Q: The target is a LexA family protein from an unclassified Paenibacillus: MGERQQAIIKFIAKYKTEHGYPPSNREIQAAVGLASVSTVNGHIDRLEKNGFITRKTDSPRTITLTDKGLTAAQ

The starting binder is an antibody Fv: VH: QVQLVQSGAEVKKPGSSVKVSCKVSGGTLNEHTINWVRQAPGQGLEWMGRILPFIDLSNYAQKFQGRVTITADESTSTAYMELSSLRSEDTAVYYCARLDPEINREIWGQGTMVTVSS VL: DIQMTQSPSSLSASVGDRVTITCQASQDVYNLLNWYQHKPGKAPNLLISDASRLHTGVPSRFSGSGSGTHFTFTISSLQPEDIATYYCQHDYDFSRKTFGQGTKLEIK

Predicted structure:
């Protein structure tokens, strides 16, 4: 898992703790400093494929960290 | 609307340090990457580094490694860039910037002129 | 750091001309390439991200293309307000970013 994906996972965990719900992809974009949300979407796809998160397709604010994801966020 | 408000112009001597502030007005600091960019007179834009405040992670351009420190203070919603061992070639306008995802545009501070002269 | 080389360094063109600026990366940056406009006395302005994605409020005469190591930025019909220096910047490396040296655009 690359440094950018690590930062994304840490942000998802911290955002959920502070707000009580998951961040949107645009909020992730701003947090990790990417000029394009499409790049964020690609990272989210890979994190899901590799078992760090689950989500509902095409539904905002549905990202949930798996146990693997929670361990990686530490 | 969110604004980035920077500290005022500074005149510094060679060998000293400068610390430029960047206050987030109308929004929060913690959930956005803050980039620092400078431009010396007659020169192009130069990326200096950035901070991800939510994990307190800073990264610097190789040219500035060892001389620059970028920090954030969530309690005051202010980011800082400190450049040490100043030389005349560090004379420049220094900017902070971040993305505003709601309008899909970057927001830039007004710039801070730092003049290094003996 | 990834080096970004722009061509040309400066350029003069007439209102209504098509203007093209190129950017070469020292290694593959995929499509993670931004274009900035910088006018004297103003903050830089992000025009294009992801090589070709226009940001909100950017006029449609601006466009970008390319991937890998070679990128182009085009103004389809130059306007007087387009006098500026234009920069490419990669967004590929998480830890470090680099601007190109800039292309100064002037009106004849």
């Amino acid at each position: 898992m690359g440094e950018r994906q690590q930062a994304i996972i840490k942000f998802i965990a911290k955002y959920k703790t502070e707000h009580g719900y998951p961040p949107s992809n645009r909020e992730i974009q701003a947090a990790v400093g990417l000029a394009s949300v499409s790049t964020v979407n690609g990272h989210i796809d890979r994190l899901e494929k590799n078992g760090f998160i689950t989500r509902k397709t095409d539904s905002p604010r549905t990202i949930t960290l798996t146990d693997k994801g929670l361990t990686a966020a530490q | 609307q969110v604004q980035l408000v920077q500290s005022g112009a500074e005149v510094k001597k060679p060998g000293s340090s400068v610390k430029v502030s960047c206050k987030v007005s109308g929004g929060t600091l913690n959930e956005h990457t803050i980039n620092w960019v400078r431009q010396a007179p007659g020169q192009g834009l130069e990326w200096m580094g950035r901070i991800l405040p939510f994990i307190d992670l800073s990264n610097y351009a190789q040219k500035f490694q060892g001389r620059v420190t970028i920090t954030a203070d969530e309690s005051t919603s202010t980011a800082y860039m400190e450049l040490s061992s100043l030389r005349s070639e560090d004379t420049a306008v220094y900017y902070c910037a971040r993305l505003d995802p709601e309008i899909n545009r970057e927001i830039w501070g007004q710039g801070t002129m730092v003049t290094v002269s003996s | 750091d990834i080096q970004m080389t722009q061509s040309p360094s400066s350029l003069s063109a007439s209102v209504g001309d098509r203007v093209t600026i190129t950017c070469q990366a020292s290694q593959d940056v995929y499509n993670l390439l931004n274009w900035y406009q910088h006018k004297p006395g103003k903050a830089p302005n992000l025009l294009i991200s992801d090589a070709s994605r226009l940001h909100t409020g950017v006029p449609s005469r601006f466009s970008g293309s390319g991937s890998g190591t070679h990128f182009t930025f085009t103004i389809s019909s130059l306007q007087p307000e387009d006098i500026a220096t234009y920069y490419c910047q990669h967004d590929y490396d998480f830890s470090r970013k680099t601007f190109g040296q800039g292309t100064k655009l002037e009106i004849k």

Where do they meet?

A: The site is mostly helical, covering target residues from Glu3 to Glu18, Arg26 to Val32 and Ser38 to Arg46, plus the loop from Gly33 to Ser36. Numbering runs sequentially along each chain, without an antibody scheme. All structures and outcomes are predictions from assessing computer-modelled interfaces, not measurements.

Q: What does the first trial, heavy-chain L52E/P101I, do?

A: It underperforms the start badly in silico. Heavy-chain Leu52 in CDR-H2 grazes target Ala7, Ala31 and Val32, while heavy-chain Pro101 in CDR-H3 rests on target Arg26 and Ala30. The variant cannot be placed reliably, and neither swap can be blamed alone.

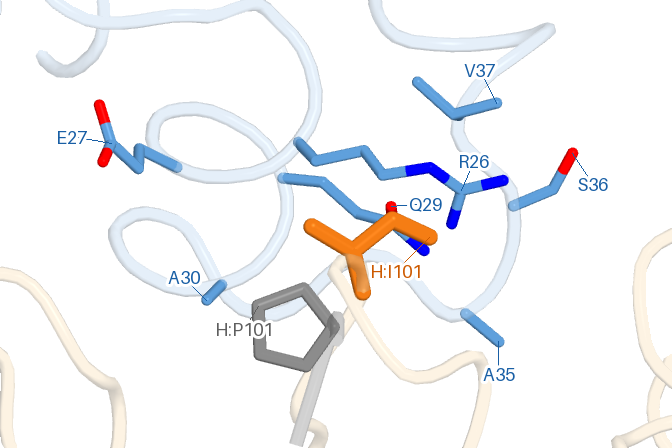
Heavy-chain P101I is overlaid on the earlier pose near target Arg26 and Ala30, with the old side chain gray, the new orange and target residues blue. These views use one predicted model apiece and draw its polar contacts as dashes; the discussion ignores those that don't recur across predictions.

Q: And heavy-chain E31T, in CDR-H1?

A: It is predicted to be helpful and enters the working design. The glutamate touches target Phe11 and Tyr15 and hydrogen-bonds to His19, but sits near the negative Glu18. Threonine instead makes a backbone-to-backbone hydrogen bond with target Ala31. Relief of charge repulsion plausibly contributes.

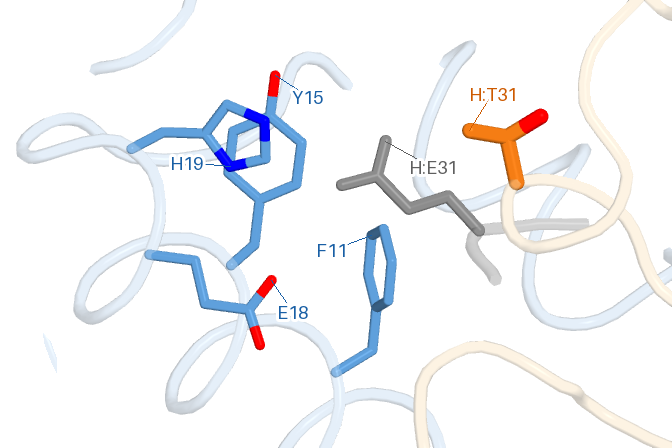
Heavy-chain E31T is shown with target Phe11, Tyr15, Glu18 and His19.

Q: How does heavy-chain T33S fare in the same loop?

A: It underperforms the working design in silico and is dropped. Serine keeps the backbone bond to target Ala30, but loses threonine's hydrogen bonds to the target backbone at Ala31 and Gly33, and its packing against Gly33. In this setting, threonine's methyl may help orient the hydroxyl.

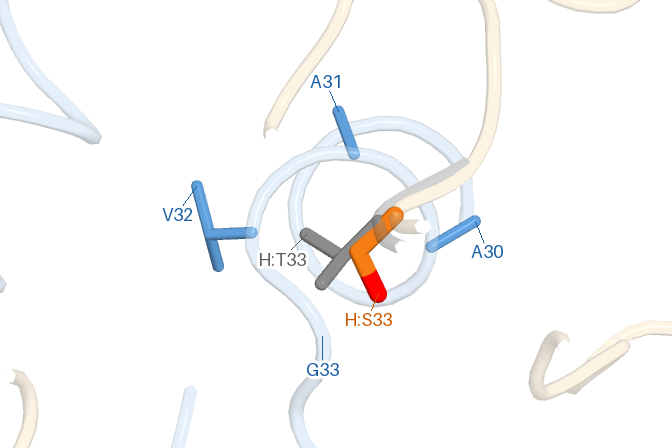
Heavy-chain T33S is shown with target Ala30 through Gly33.

Q: What about heavy-chain L57Q, in CDR-H2?

A: The swap is predicted to be harmless, but is not kept. Leucine only brushes target Ala7, and glutamine brushes Ala7 and Lys10, suggesting a tolerant edge position.

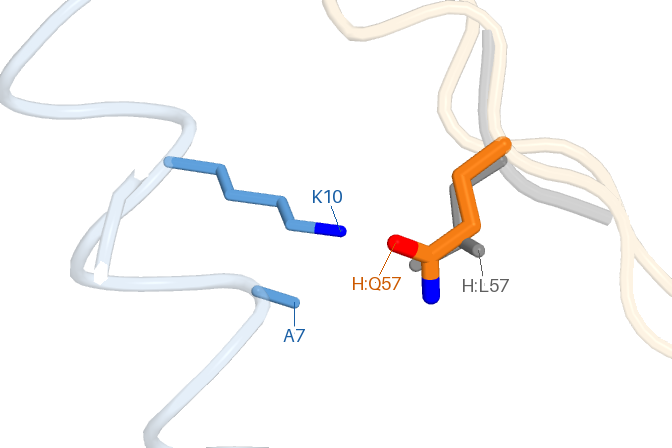
Heavy-chain L57Q appears beside target Ala7 and Lys10.

Q: And light-chain F94Q, in CDR-L3?

A: It is predicted to be very harmful. The ring lies against target Glu3, Arg4 and Ala7, whereas glutamine holds only Arg4. A new hydrogen bond to that residue's backbone apparently cannot replace broad aromatic packing.

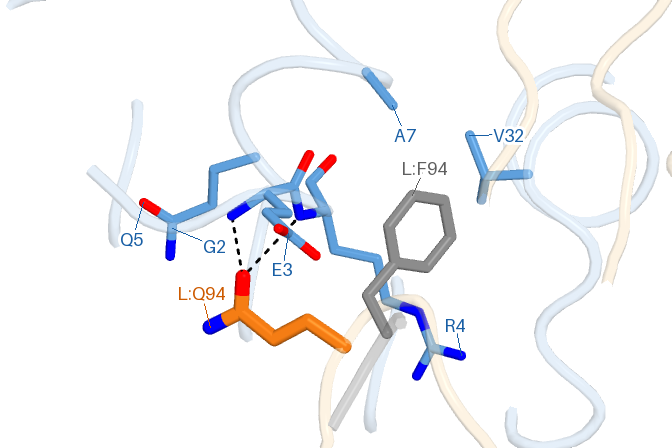
Light-chain F94Q is shown with target Glu3, Arg4 and Ala7.

Q: What happens with light-chain D91S, also in CDR-L3?

A: In silico, it underperforms. Aspartate makes a salt bridge and a backbone hydrogen bond to target Arg4. With serine the binder shifts, and this position meets target Asp67 instead. Heavy-chain Phe54 also loses its backbone bond to target Lys14, so the cost may come from the wider movement.

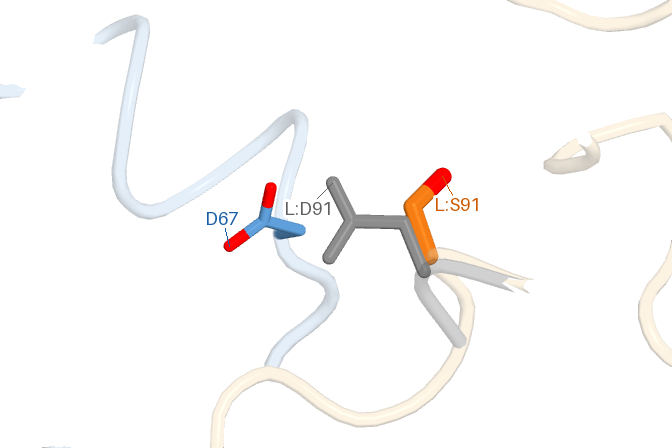
Light-chain D91S appears near target Asp67, with the old binder laid onto the new pose.

Q: How does heavy-chain P101K do?

A: It underperforms by a wide margin in silico. Proline sits against target Gln29 and Ala30, while the lysine variant has no dependable docking geometry. Proline's compact ring may shape CDR-H3 for this helix, which would also fit the trial containing isoleucine here.

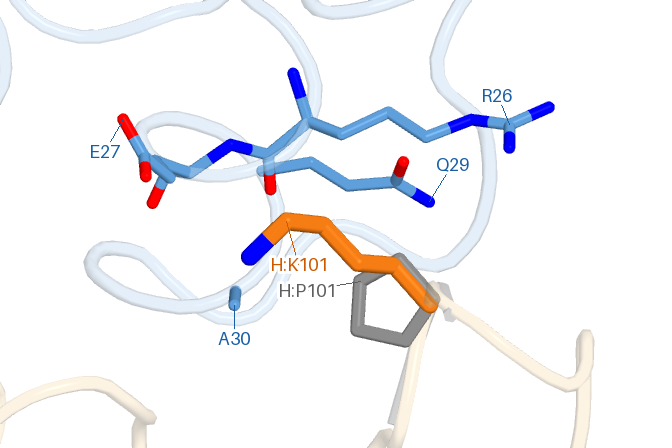
Heavy-chain P101K is overlaid on the earlier pose near target Gln29 and Ala30.

Q: What of heavy-chain L99I with light-chain L32Y?

A: The pair outperforms the working design in silico, and both swaps carry forward. In CDR-H3, isoleucine keeps leucine's contact with target Ala35 and adds Leu34. In CDR-L1, tyrosine still meets target Thr39 and adds a hydrogen bond to Arg46, which leucine's side chain cannot make. Either or both could explain the gain.

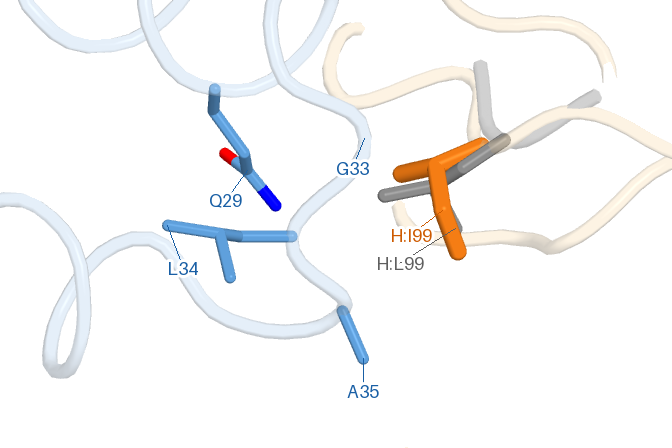
Heavy-chain L99I is shown with target Gln29, Gly33, Leu34 and Ala35.

Q: And heavy-chain L52F?

A: This is predicted to be strongly harmful. Leucine now nestles against target Ala31 and Val32, while phenylalanine retains only Val32. The ring may be too bulky for the space.

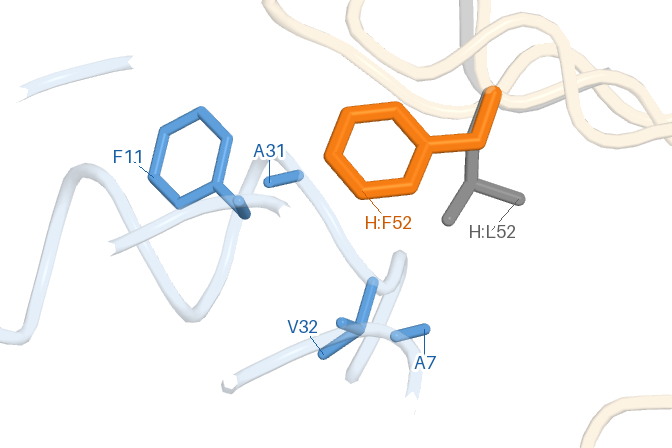
Heavy-chain L52F appears with target Ala7, Phe11, Ala31 and Val32.

Q: What does heavy-chain I55V do in CDR-H2?

A: It underperforms in silico. Isoleucine spans target Ala7, Lys10 and Phe11 along one helix face. Valine, a carbon shorter, no longer reaches Ala7, which probably loosens the fit.

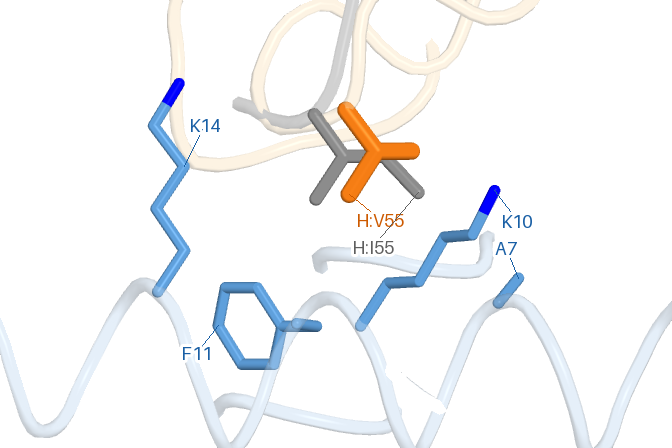
Heavy-chain I55V is shown with target Ala7, Lys10 and Phe11.

Q: And heavy-chain I55T?

A: Threonine is predicted to be very harmful. Of isoleucine's target partners, only Phe11 remains, and new contacts elsewhere do not compensate. Together with valine, this suggests that both reach and nonpolar character matter here.

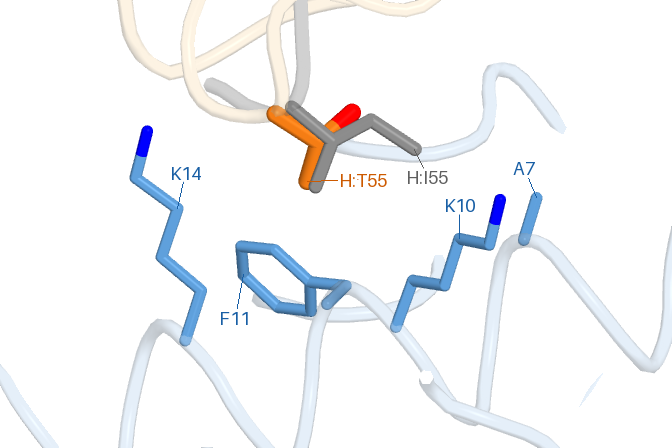
Heavy-chain I55T is shown with target Ala7, Lys10 and Phe11.

Q: How about heavy-chain H32D with light-chain D91N?

A: Together they underperform severely in silico. The new CDR-H1 aspartate touches target Ala30 as histidine does, and the asparagine keeps the backbone bond to target Arg4 while adding a side-chain bond. Nearby, hydrogen bonds from heavy-chain Thr31 to target Ala31 and heavy-chain Thr33 to target Gly33 disappear. The contacts do not clearly explain so large a drop, and neither swap is isolated.

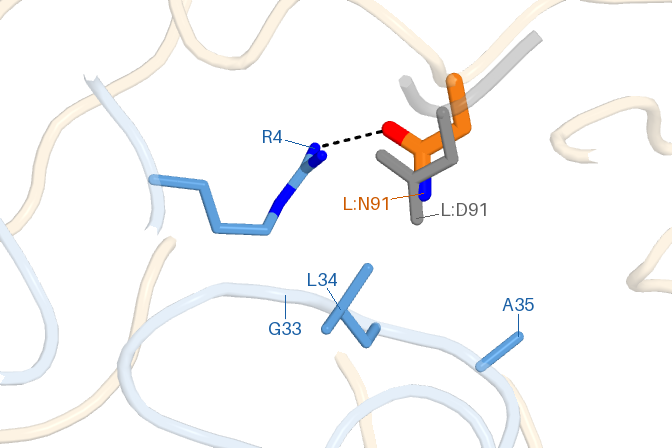
Light-chain D91N appears with target Arg4 and Gly33 through Ala35.

Q: What about light-chain D91V?

A: It is predicted to be harmless, and the working design stays unchanged. Valine preserves the backbone bond to target Arg4, so a negative side chain seems dispensable in this design.

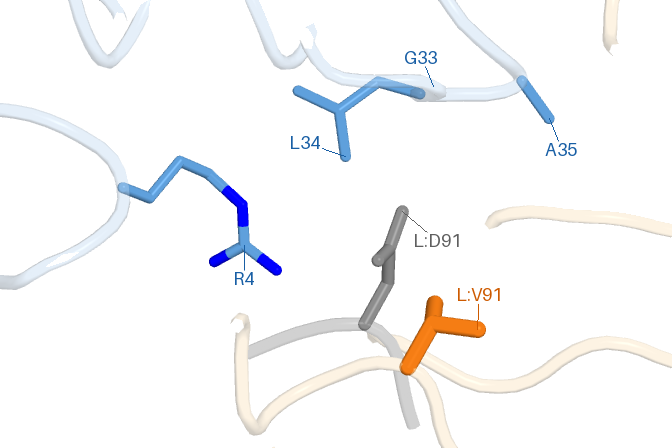
Light-chain D91V appears with target Arg4 and Gly33 through Ala35.

Q: And light-chain D50P, in CDR-L2?

A: It comes out about level in silico and is not adopted. Aspartate hydrogen-bonds to target Ser36 and Thr39, which proline merely skims. The contacts leave it unclear why that loss costs so little.

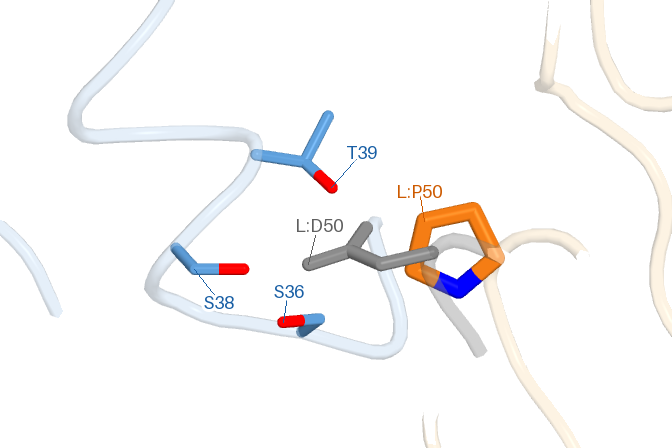
Light-chain D50P is shown with target Ser36, Ser38 and Thr39.

Q: How does heavy-chain F54L fare in CDR-H2?

A: It outperforms the working design in silico and is kept. Leucine covers the same target residues, Phe11, Lys14, Tyr15 and Glu18, though the backbone bond to Lys14 goes. Heavy-chain Thr31 gains contact with target Phe11 and Tyr15, so the smaller side chain may let CDR-H1 settle closer.

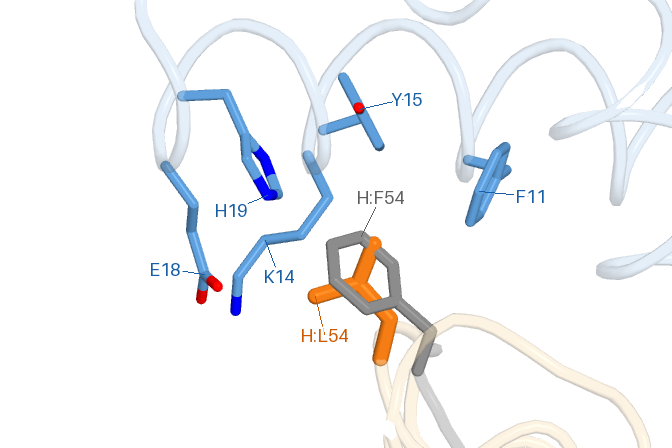
Heavy-chain F54L is shown with target Phe11, Lys14, Tyr15 and Glu18.

Q: What of heavy-chain R105K, in CDR-H3?

A: It is predicted to be harmless and is left out. The positive charge is conserved, and neither residue engages the target consistently.

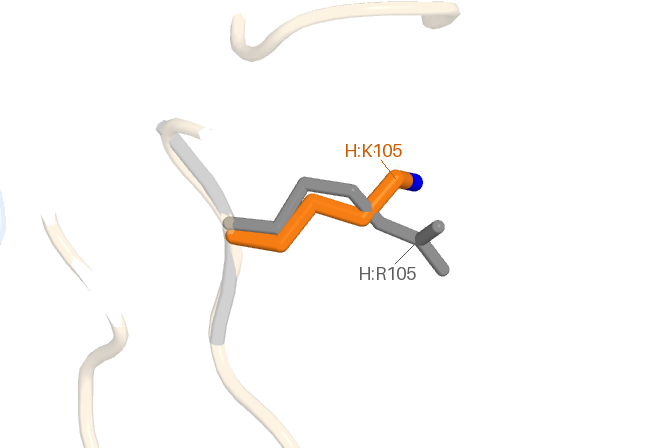
Heavy-chain R105K is shown with no target residue close enough to draw.

Q: And heavy-chain T33S/N104D?

A: The pair roughly matches the working design in silico and is not kept. Serine retains threonine's bonds to target Ala30 and Ala31 and adds a backbone bond to Ala31. In CDR-H3, asparagine and aspartate alike only graze target Ala35. Threonine's contacts with target Gly33 are already gone, perhaps making serine less costly than before, though the second swap could also matter.

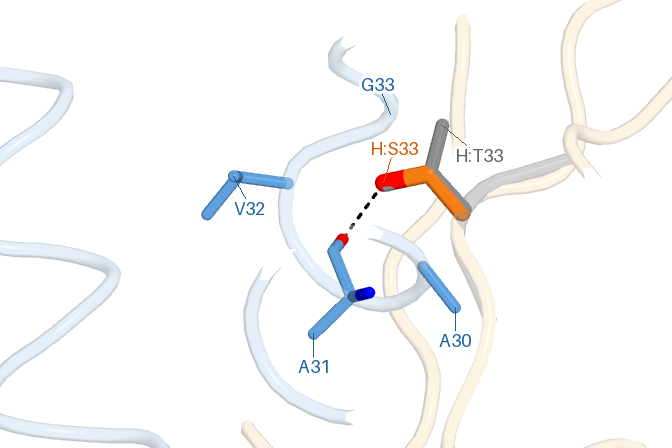
Heavy-chain T33S is shown with target Ala30 through Gly33.

Q: What does heavy-chain I34S do in CDR-H1?

A: It is predicted to be neutral and is not carried forward. Neither isoleucine nor serine makes lasting contact with the target, which may explain the tolerance.

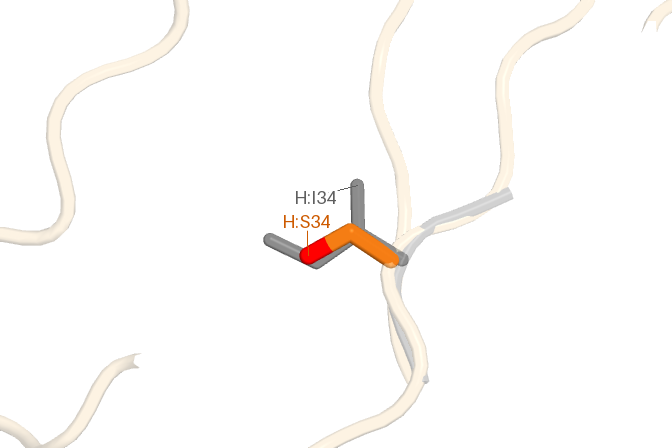
Heavy-chain I34S is shown with no target residue close enough to draw.

Q: Which design is best overall?

A: The one with heavy-chain E31T/F54L/L99I and light-chain L32Y, which far outperforms the start in silico and has a confidently modelled interface: VH: QVQLVQSGAEVKKPGSSVKVSCKVSGGTLNTHTINWVRQAPGQGLEWMGRILPLIDLSNYAQKFQGRVTITADESTSTAYMELSSLRSEDTAVYYCARIDPEINREIWGQGTMVTVSS VL: DIQMTQSPSSLSASVGDRVTITCQASQDVYNYLNWYQHKPGKAPNLLISDASRLHTGVPSRFSGSGSGTHFTFTISSLQPEDIATYYCQHDYDFSRKTFGQGTKLEIK

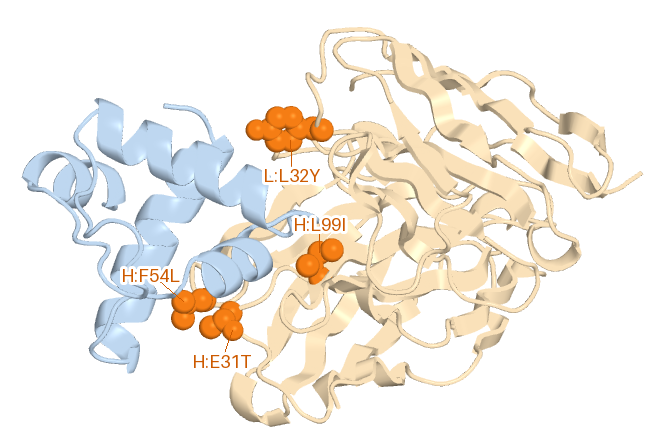
The final complex shows the target in pale blue and the binder in pale orange, with changed side chains as orange spheres.

Q: So what does this target want from a binder?

A: The predictions favor aliphatic side chains in CDR-H2: heavy-chain Leu54 and Ile55 around target Phe11, and heavy-chain Leu52 against target Ala31. They favor uncharged heavy-chain Thr31 near target Glu18, heavy-chain Thr33 bonding to the target backbone, heavy-chain Pro101 against target Ala30, and aromatic light-chain Phe94 across target Glu3, Arg4 and Ala7. Heavy-chain Ile99 and light-chain Tyr32 are favored as a pair around the target loop. At light-chain position 91, keeping the backbone bond to target Arg4 appears to matter more than charge.

The predictions argue against an acid at heavy-chain 31, an aromatic ring at heavy-chain 52, a shorter or polar residue at heavy-chain 55, lysine at heavy-chain 101, and trading the light-chain Phe94 ring for a polar side chain.